A methionine lies on a strand of the target, a DUF4440 domain-containing protein from the Sinorhizobium/Ensifer group, offering both a greasy side chain to pack against and a backbone to hydrogen-bond with. A 69-residue minibinder starts out with two helices and a short strand gathered around it. Nothing here is measured in a lab: structures and outcomes alike are computed.

Target sequence: MTDTQPATFDQVLADLINGQIEQRHTNELRAILSTGNEITMHGSFTVGRDFIIYKTSKDNTGKWAMTPFAHIVQLVI

Starting binder: SRRRVLAVLEFLKRFLDERGFEIFVPDYLSESSLRRFAKSAIRFLRKEYGKKNKKDDRELRKYLRILDQ

Predicted starting complex, target first:
Amino acid sequence: MTDTQPATFDQVLADLINGQIEQRHTNELRAILSTGNEITMHGSFTVGRDFIIYKTSKDNTGKWAMTPFAHIVQLVI
Amino acid sequence: SRRRVLAVLEFLKRFLDERGFEIFVPDYLSESSLRRFAKSAIRFLRKEYGKKNKKDDRELRKYLRILDQ
């Protein structure tokens, strides 16, 4: 896919996530997935071009998870 | 093809699971979305694991080539 298209959902979502992390100094982001389920993503975060890596729980017992932006329909801000 | 993309996603699930990561990607997403994610994920994993382990890098390159077919 060429760069001639408008900003993609992935780019918009990545910008929103990065803005939340930078401006709020937050370790939690809430999201609605394409399944309709709400999840809480815990820091620390790695924000890729079209995915996010996060922990599944606040403490160190949580597993790392990788989720594509295409599976995220909404951030709950 | 979609079949090839799904096969690469199954590889990614196994590769990440062995390293303590879960992957949450539904297979009903569009082929283009799944392909884009798979490419980005493999390139990320090459930087994180492939530079440290030649066997991992060879495996990751194999699957990246499948996506380019």

Would you call p.Glu22Lys with p.Phe44Ala a gain or a loss? On the binder's strand, Glu22 forms a salt bridge with target Lys63 and backbone hydrogen bonds with target Trp64 and Met66. In its second helix, Phe44 rests against target Thr46, Phe51, Ile53 and Met66.

Seemingly a large loss in predicted binding, with no reliable placement on the target. Reversing a charge and removing a well-packed ring could each be responsible.

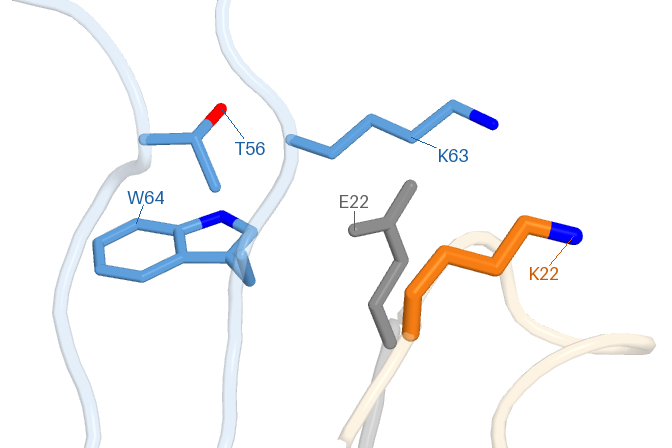
Binder p.Glu22Lys is overlaid on the earlier pose, old side chain gray and new orange, with target Thr56, Lys63 and Trp64 in blue. Dashes in these pictures mark polar contacts in a single prediction; the text goes by what most predictions agree on, which may be fewer bonds.

Is the variant with p.Leu16Met and p.Pro26Ala a poorer binder than the best design so far? Leu16, in the binder's first helix, touches target Met66, and Pro26, in its loop, touches target His71.

Yes, it is predicted to be poorer, and its position is uncertain. Alanine may loosen a loop that proline holds rigid, though the methionine could also contribute.

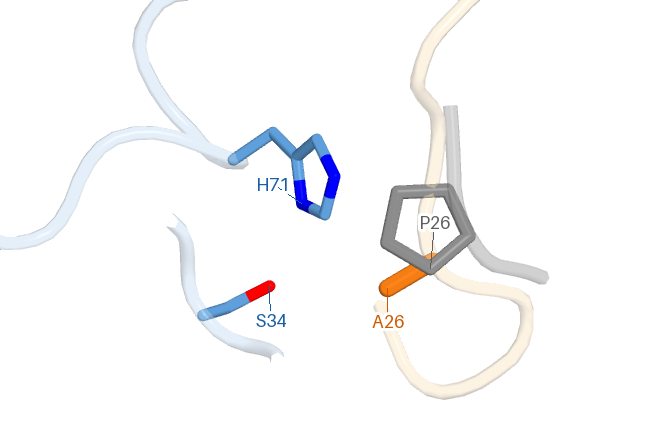
Binder p.Pro26Ala appears with target Ser34 and His71.

Do p.Leu29Glu and p.Phe37Leu together do anything to binding? The binder's loop residue Leu29 meets target Ala70, while Phe37, in the second helix, lies against target Phe51, Met66 and Pro68.

Yes, they greatly weaken predicted binding, leaving no dependable contacts to inspect. A charge beside nonpolar Ala70 and a smaller side chain in the hydrophobic patch are both plausible costs.

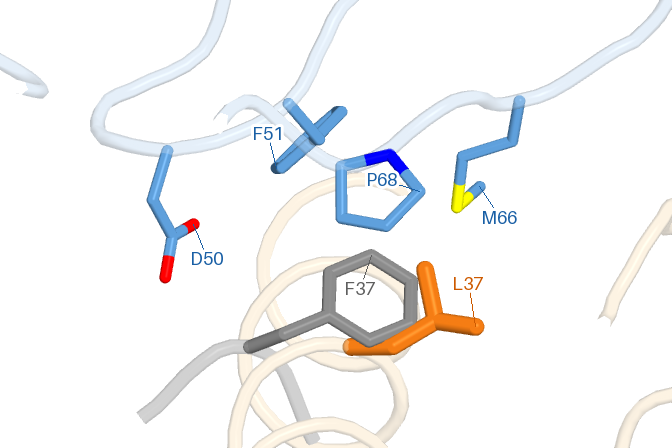
Binder p.Phe37Leu is shown among target Asp50, Phe51, Met66 and Pro68.

How should p.Glu22Phe be labelled: gain, loss or neutral? It replaces only the binder glutamate that pairs with target Lys63.

A predicted loss. The complex is not modelled with confidence, but an acidic side chain probably suits the neighbourhood of that lysine better than an aromatic ring does.

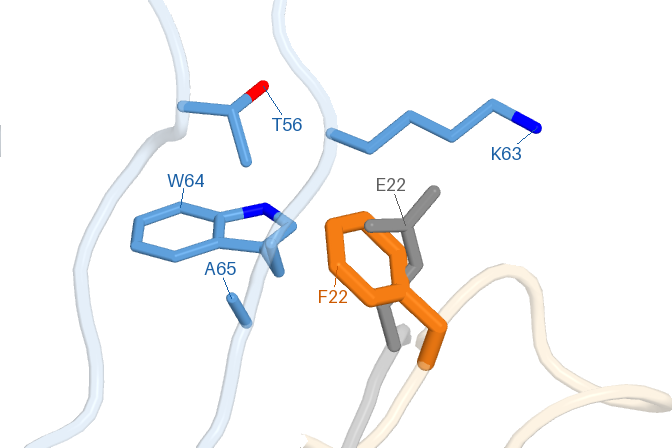
Binder p.Glu22Phe is drawn with target Thr56, Lys63, Trp64 and Ala65.

Is p.Tyr28Arg with p.Leu29Asp a neutral change? In the binder's loop, Tyr28 leans on and hydrogen-bonds to target Ser34, and Leu29 touches target Ala70.

No, it is predicted to be highly detrimental, and no trustworthy arrangement emerges. Charged residues may be poor substitutes for this packing, though their separate effects are unknown.

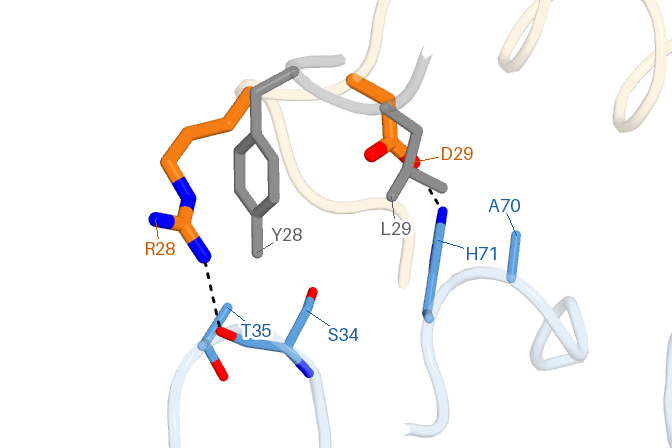
Binder p.Tyr28Arg and p.Leu29Asp appear with target Ser34, Thr35, Ala70 and His71.

In your view, is p.Glu22Asp with p.Phe37Asp a gain or a loss? Binder Glu22 reaches target Lys63, and binder Phe37 covers target Phe51, Met66 and Pro68.

By prediction, a heavy loss, with the binding mode unresolved. Burying aspartate among hydrophobic residues is the likelier cost, but shortening the acid at position 22 may matter too.

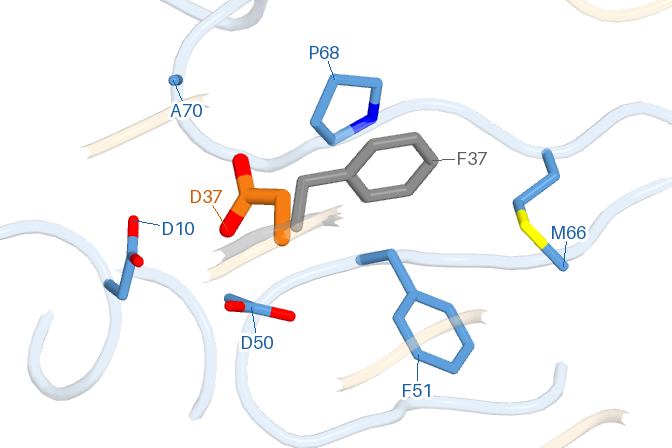
Binder p.Phe37Asp is overlaid on the earlier pose near target Phe51, Met66 and Pro68.

Do p.Phe24Tyr and p.Ala41Gln make a poorer binder? The binder's loop residue Phe24 touches target Ala65 and pairs with the backbone of target Met66. Ala41, in the second helix, only grazes target Phe51 and Met66.

Yes, far poorer as computed, and it cannot be placed reliably. Glutamine may be too large and polar for alanine's space, although the added hydroxyl cannot be ruled out.

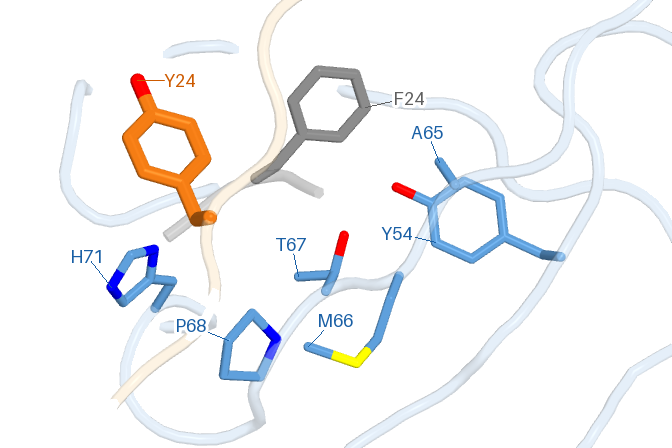
Binder p.Phe24Tyr is shown with target residues including Ala65, Met66 and Thr67.

Does p.Pro26Leu with p.Leu29Met affect binding at all? These binder loop residues contact target His71 and Ala70, respectively.

Yes, predicted binding is much weaker, and the new contacts are uncertain. Both replacements are hydrophobic, which suggests that the loop needs a particular shape as well as greasiness.

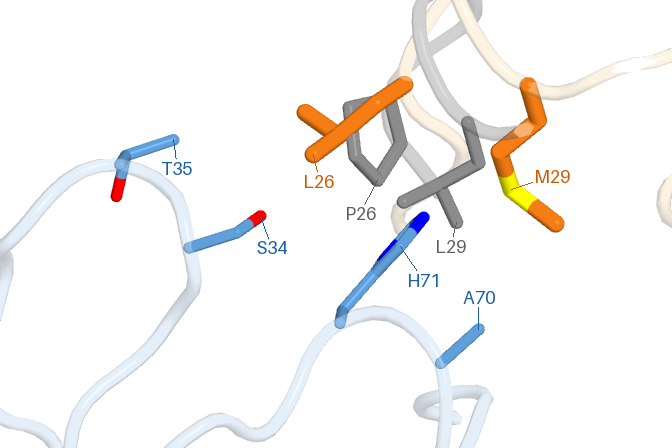
Binder p.Pro26Leu and p.Leu29Met are drawn with target Ser34, Thr35, Ala70 and His71.

Does p.Ile23Leu count as gain, loss or neutral? Ile23, on the binder's strand, only brushes target Met66.

A predicted gain, and this becomes the best design so far. Leu23 packs against Met66, perhaps because moving the branch away from the backbone improves the fit. The gain comes even though binder Ser40 loses its hydrogen bond to target Arg49.

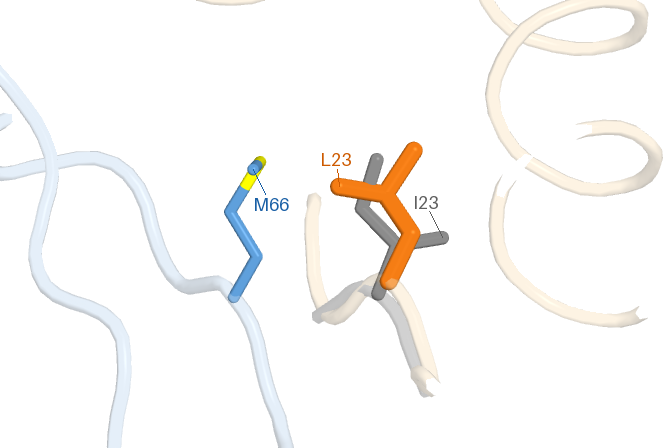
Binder p.Ile23Leu sits beside target Met66.

Is p.Glu22Lys neutral on its own? In the design carrying Leu23, binder Glu22 contacts the target through backbone hydrogen bonds to Trp64 and Met66.

No, it is computed to be detrimental. Lys22 keeps those bonds, so the contacts do not explain the decline. Longer-range repulsion from target Lys63 is one possibility.

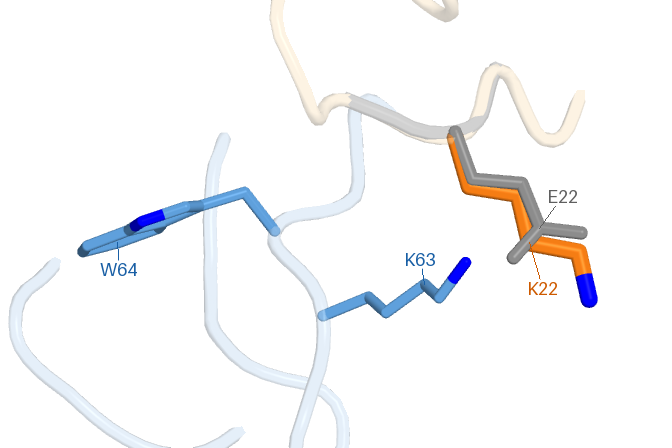
Binder p.Glu22Lys appears with target Lys63 and Trp64.

Would you judge p.Pro26Ile a gain or a loss? The binder's proline rests on target His71.

Apparently a large loss of predicted binding, without a credible bound position. This mutation isolates the proline, and every variant replacing it fares worse, consistent with its ring setting the loop's shape.

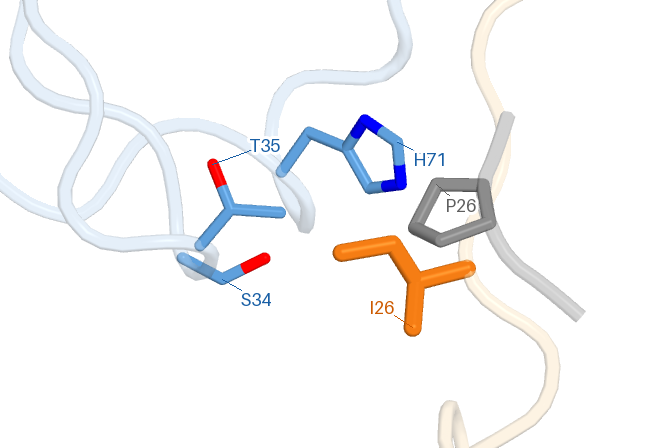
Binder p.Pro26Ile is shown with target Ser34, Thr35 and His71.

Is the variant with p.Leu16Ile and p.Tyr28Ile poorer than the best design so far? Binder Leu16 contacts target Met66, and binder Tyr28 both touches and hydrogen-bonds to target Ser34.

Yes, it is expected to bind far more poorly, and its placement is unclear. Isoleucine cannot supply tyrosine's side-chain hydrogen bond and favors helices less than leucine, so either mutation could be at fault.

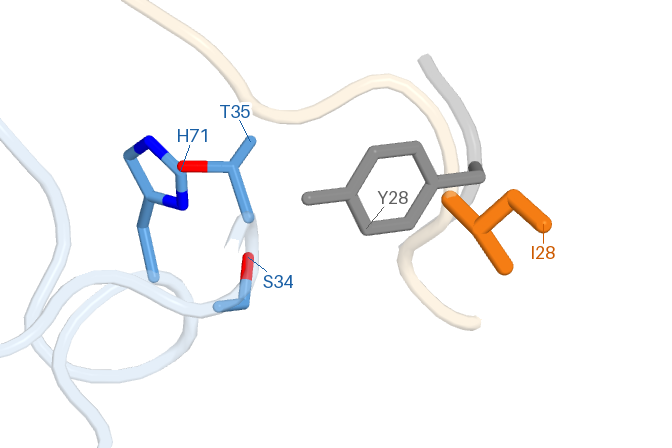
Binder p.Tyr28Ile is overlaid on the earlier pose with target Ser34, Thr35 and His71.

Do p.Phe24Asn and p.Phe44Tyr make any difference? Binder Phe24 touches target Ala65 and bonds to the Met66 backbone, while binder Phe44 spans target Thr46, Phe51, Ile53 and Met66.

Yes, they strengthen predicted binding, and both are carried forward. Asn24 keeps the backbone bond and adds a hydrogen bond to target Thr67, while binder Glu22 takes over the contact with Ala65. Tyr44 preserves the old ring's packing. The new polar contact may explain the gain, but neither mutation is tested alone.

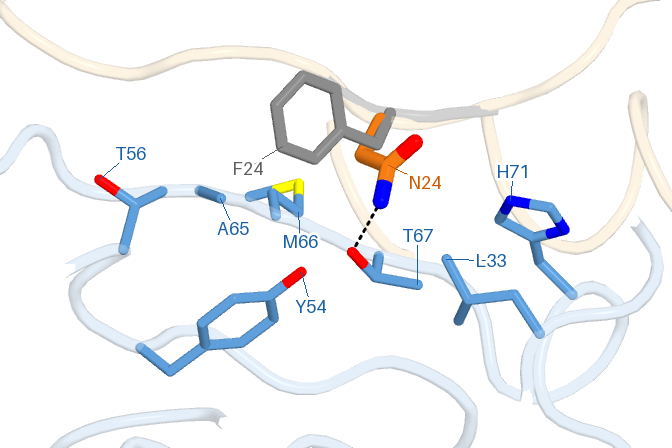
Binder p.Phe24Asn is drawn with target residues including Ala65, Met66 and Thr67.

Which label fits p.Phe37Ile: gain, loss or neutral? The binder's ring lies against target Phe51, Met66 and Pro68.

A severe predicted loss, with no convincing complex. Together with the variants carrying leucine or aspartate here, this suggests that the patch needs a broad, flat ring and that hydrophobicity alone is insufficient.

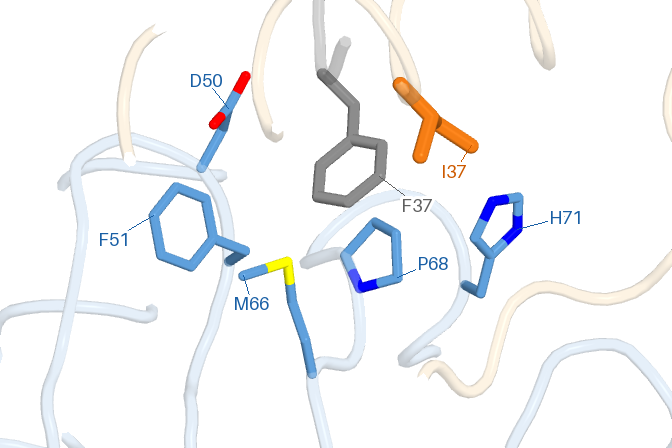
Binder p.Phe37Ile appears among target residues including Phe51, Met66 and Pro68.

Is p.Phe21Ile neutral as far as binding goes? Phe21, on the binder's strand, touches target Ile53 and Trp64.

No, it is predicted to be beneficial, and it is kept. Ile21 gives up Ile53 and lies along target Trp64, Ala65 and Met66, while binder Glu22 loses its contact with Ala65. Isoleucine's preference for strands may help it fit this stretch.

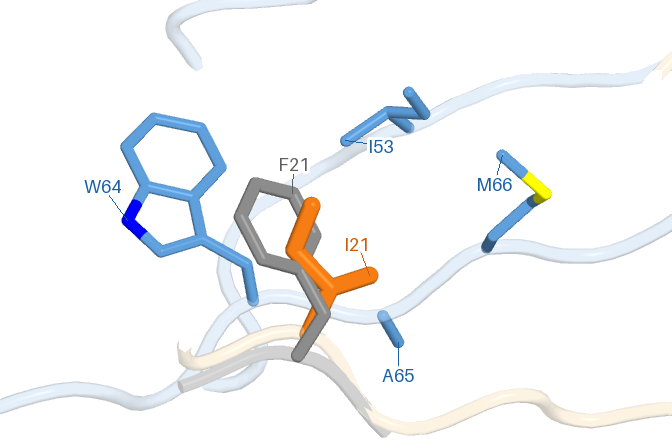
Binder p.Phe21Ile is shown with target Ile53, Trp64, Ala65 and Met66.

Would you expect a gain or a loss from p.Arg36Glu with p.Ser40Ala? In the binder's second helix, Arg36 scarcely reaches target Asp10 and Asp50, and Ser40 hydrogen-bonds to Asp50.

Seemingly a loss in modelled binding. Glu36 forms a salt bridge with target Arg49 but sits near the like-charged Asp50. Ala40 packs against target Asp50 and Phe51, and binder Ala41 against target Met66. Repulsion and the missing hydrogen bond may outweigh these additions.

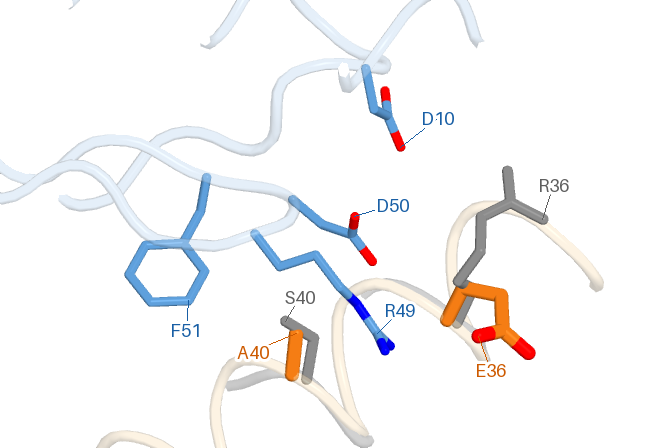
Binder p.Ser40Ala and p.Arg36Glu appear with target Asp10, Arg49, Asp50 and Phe51.

The best design overall carries p.Phe21Ile, p.Ile23Leu, p.Phe24Asn and p.Phe44Tyr. It is predicted to bind far better than the start, with a confidently modelled interface.

Final binder: SRRRVLAVLEFLKRFLDERGIELNVPDYLSESSLRRFAKSAIRYLRKEYGKKNKKDDRELRKYLRILDQ

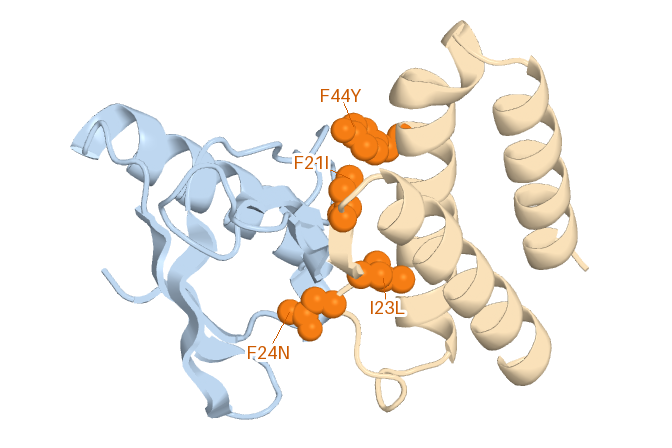
The whole final complex shows the target in pale blue and the binder in pale orange, with side chains that differ from the start as orange spheres.

What, then, does this target want from a binder?

The predictions favor backbone pairing with target Trp64 and Met66, supplied by binder Gly20, Glu22 and Asn24. Around the Met66 side chain they favor aliphatic residues at binder positions 16, 21 and 23, with isoleucine at 21 and leucine at 23. Aromatic rings at binder positions 37 and 44 extend that packing over target Phe51.

At the edges, they favor keeping binder Pro26 against target His71 and glutamate at binder position 22. Support is less direct, coming from paired mutations, for binder Leu29 against target Ala70 and for hydrogen bonds from binder Asn24, Tyr28 and Ser40 to target Thr67, Ser34 and Asp50, respectively.

The clearest things to avoid are losing binder Pro26 or the Phe37 ring, and putting lysine or phenylalanine at position 22. Variants that add charge at binder positions 28 or 29, enlarge Ala41, strip the ring from position 44 or bring an acid near target Asp50 are also predicted to bind worse, though none of those changes is tested alone.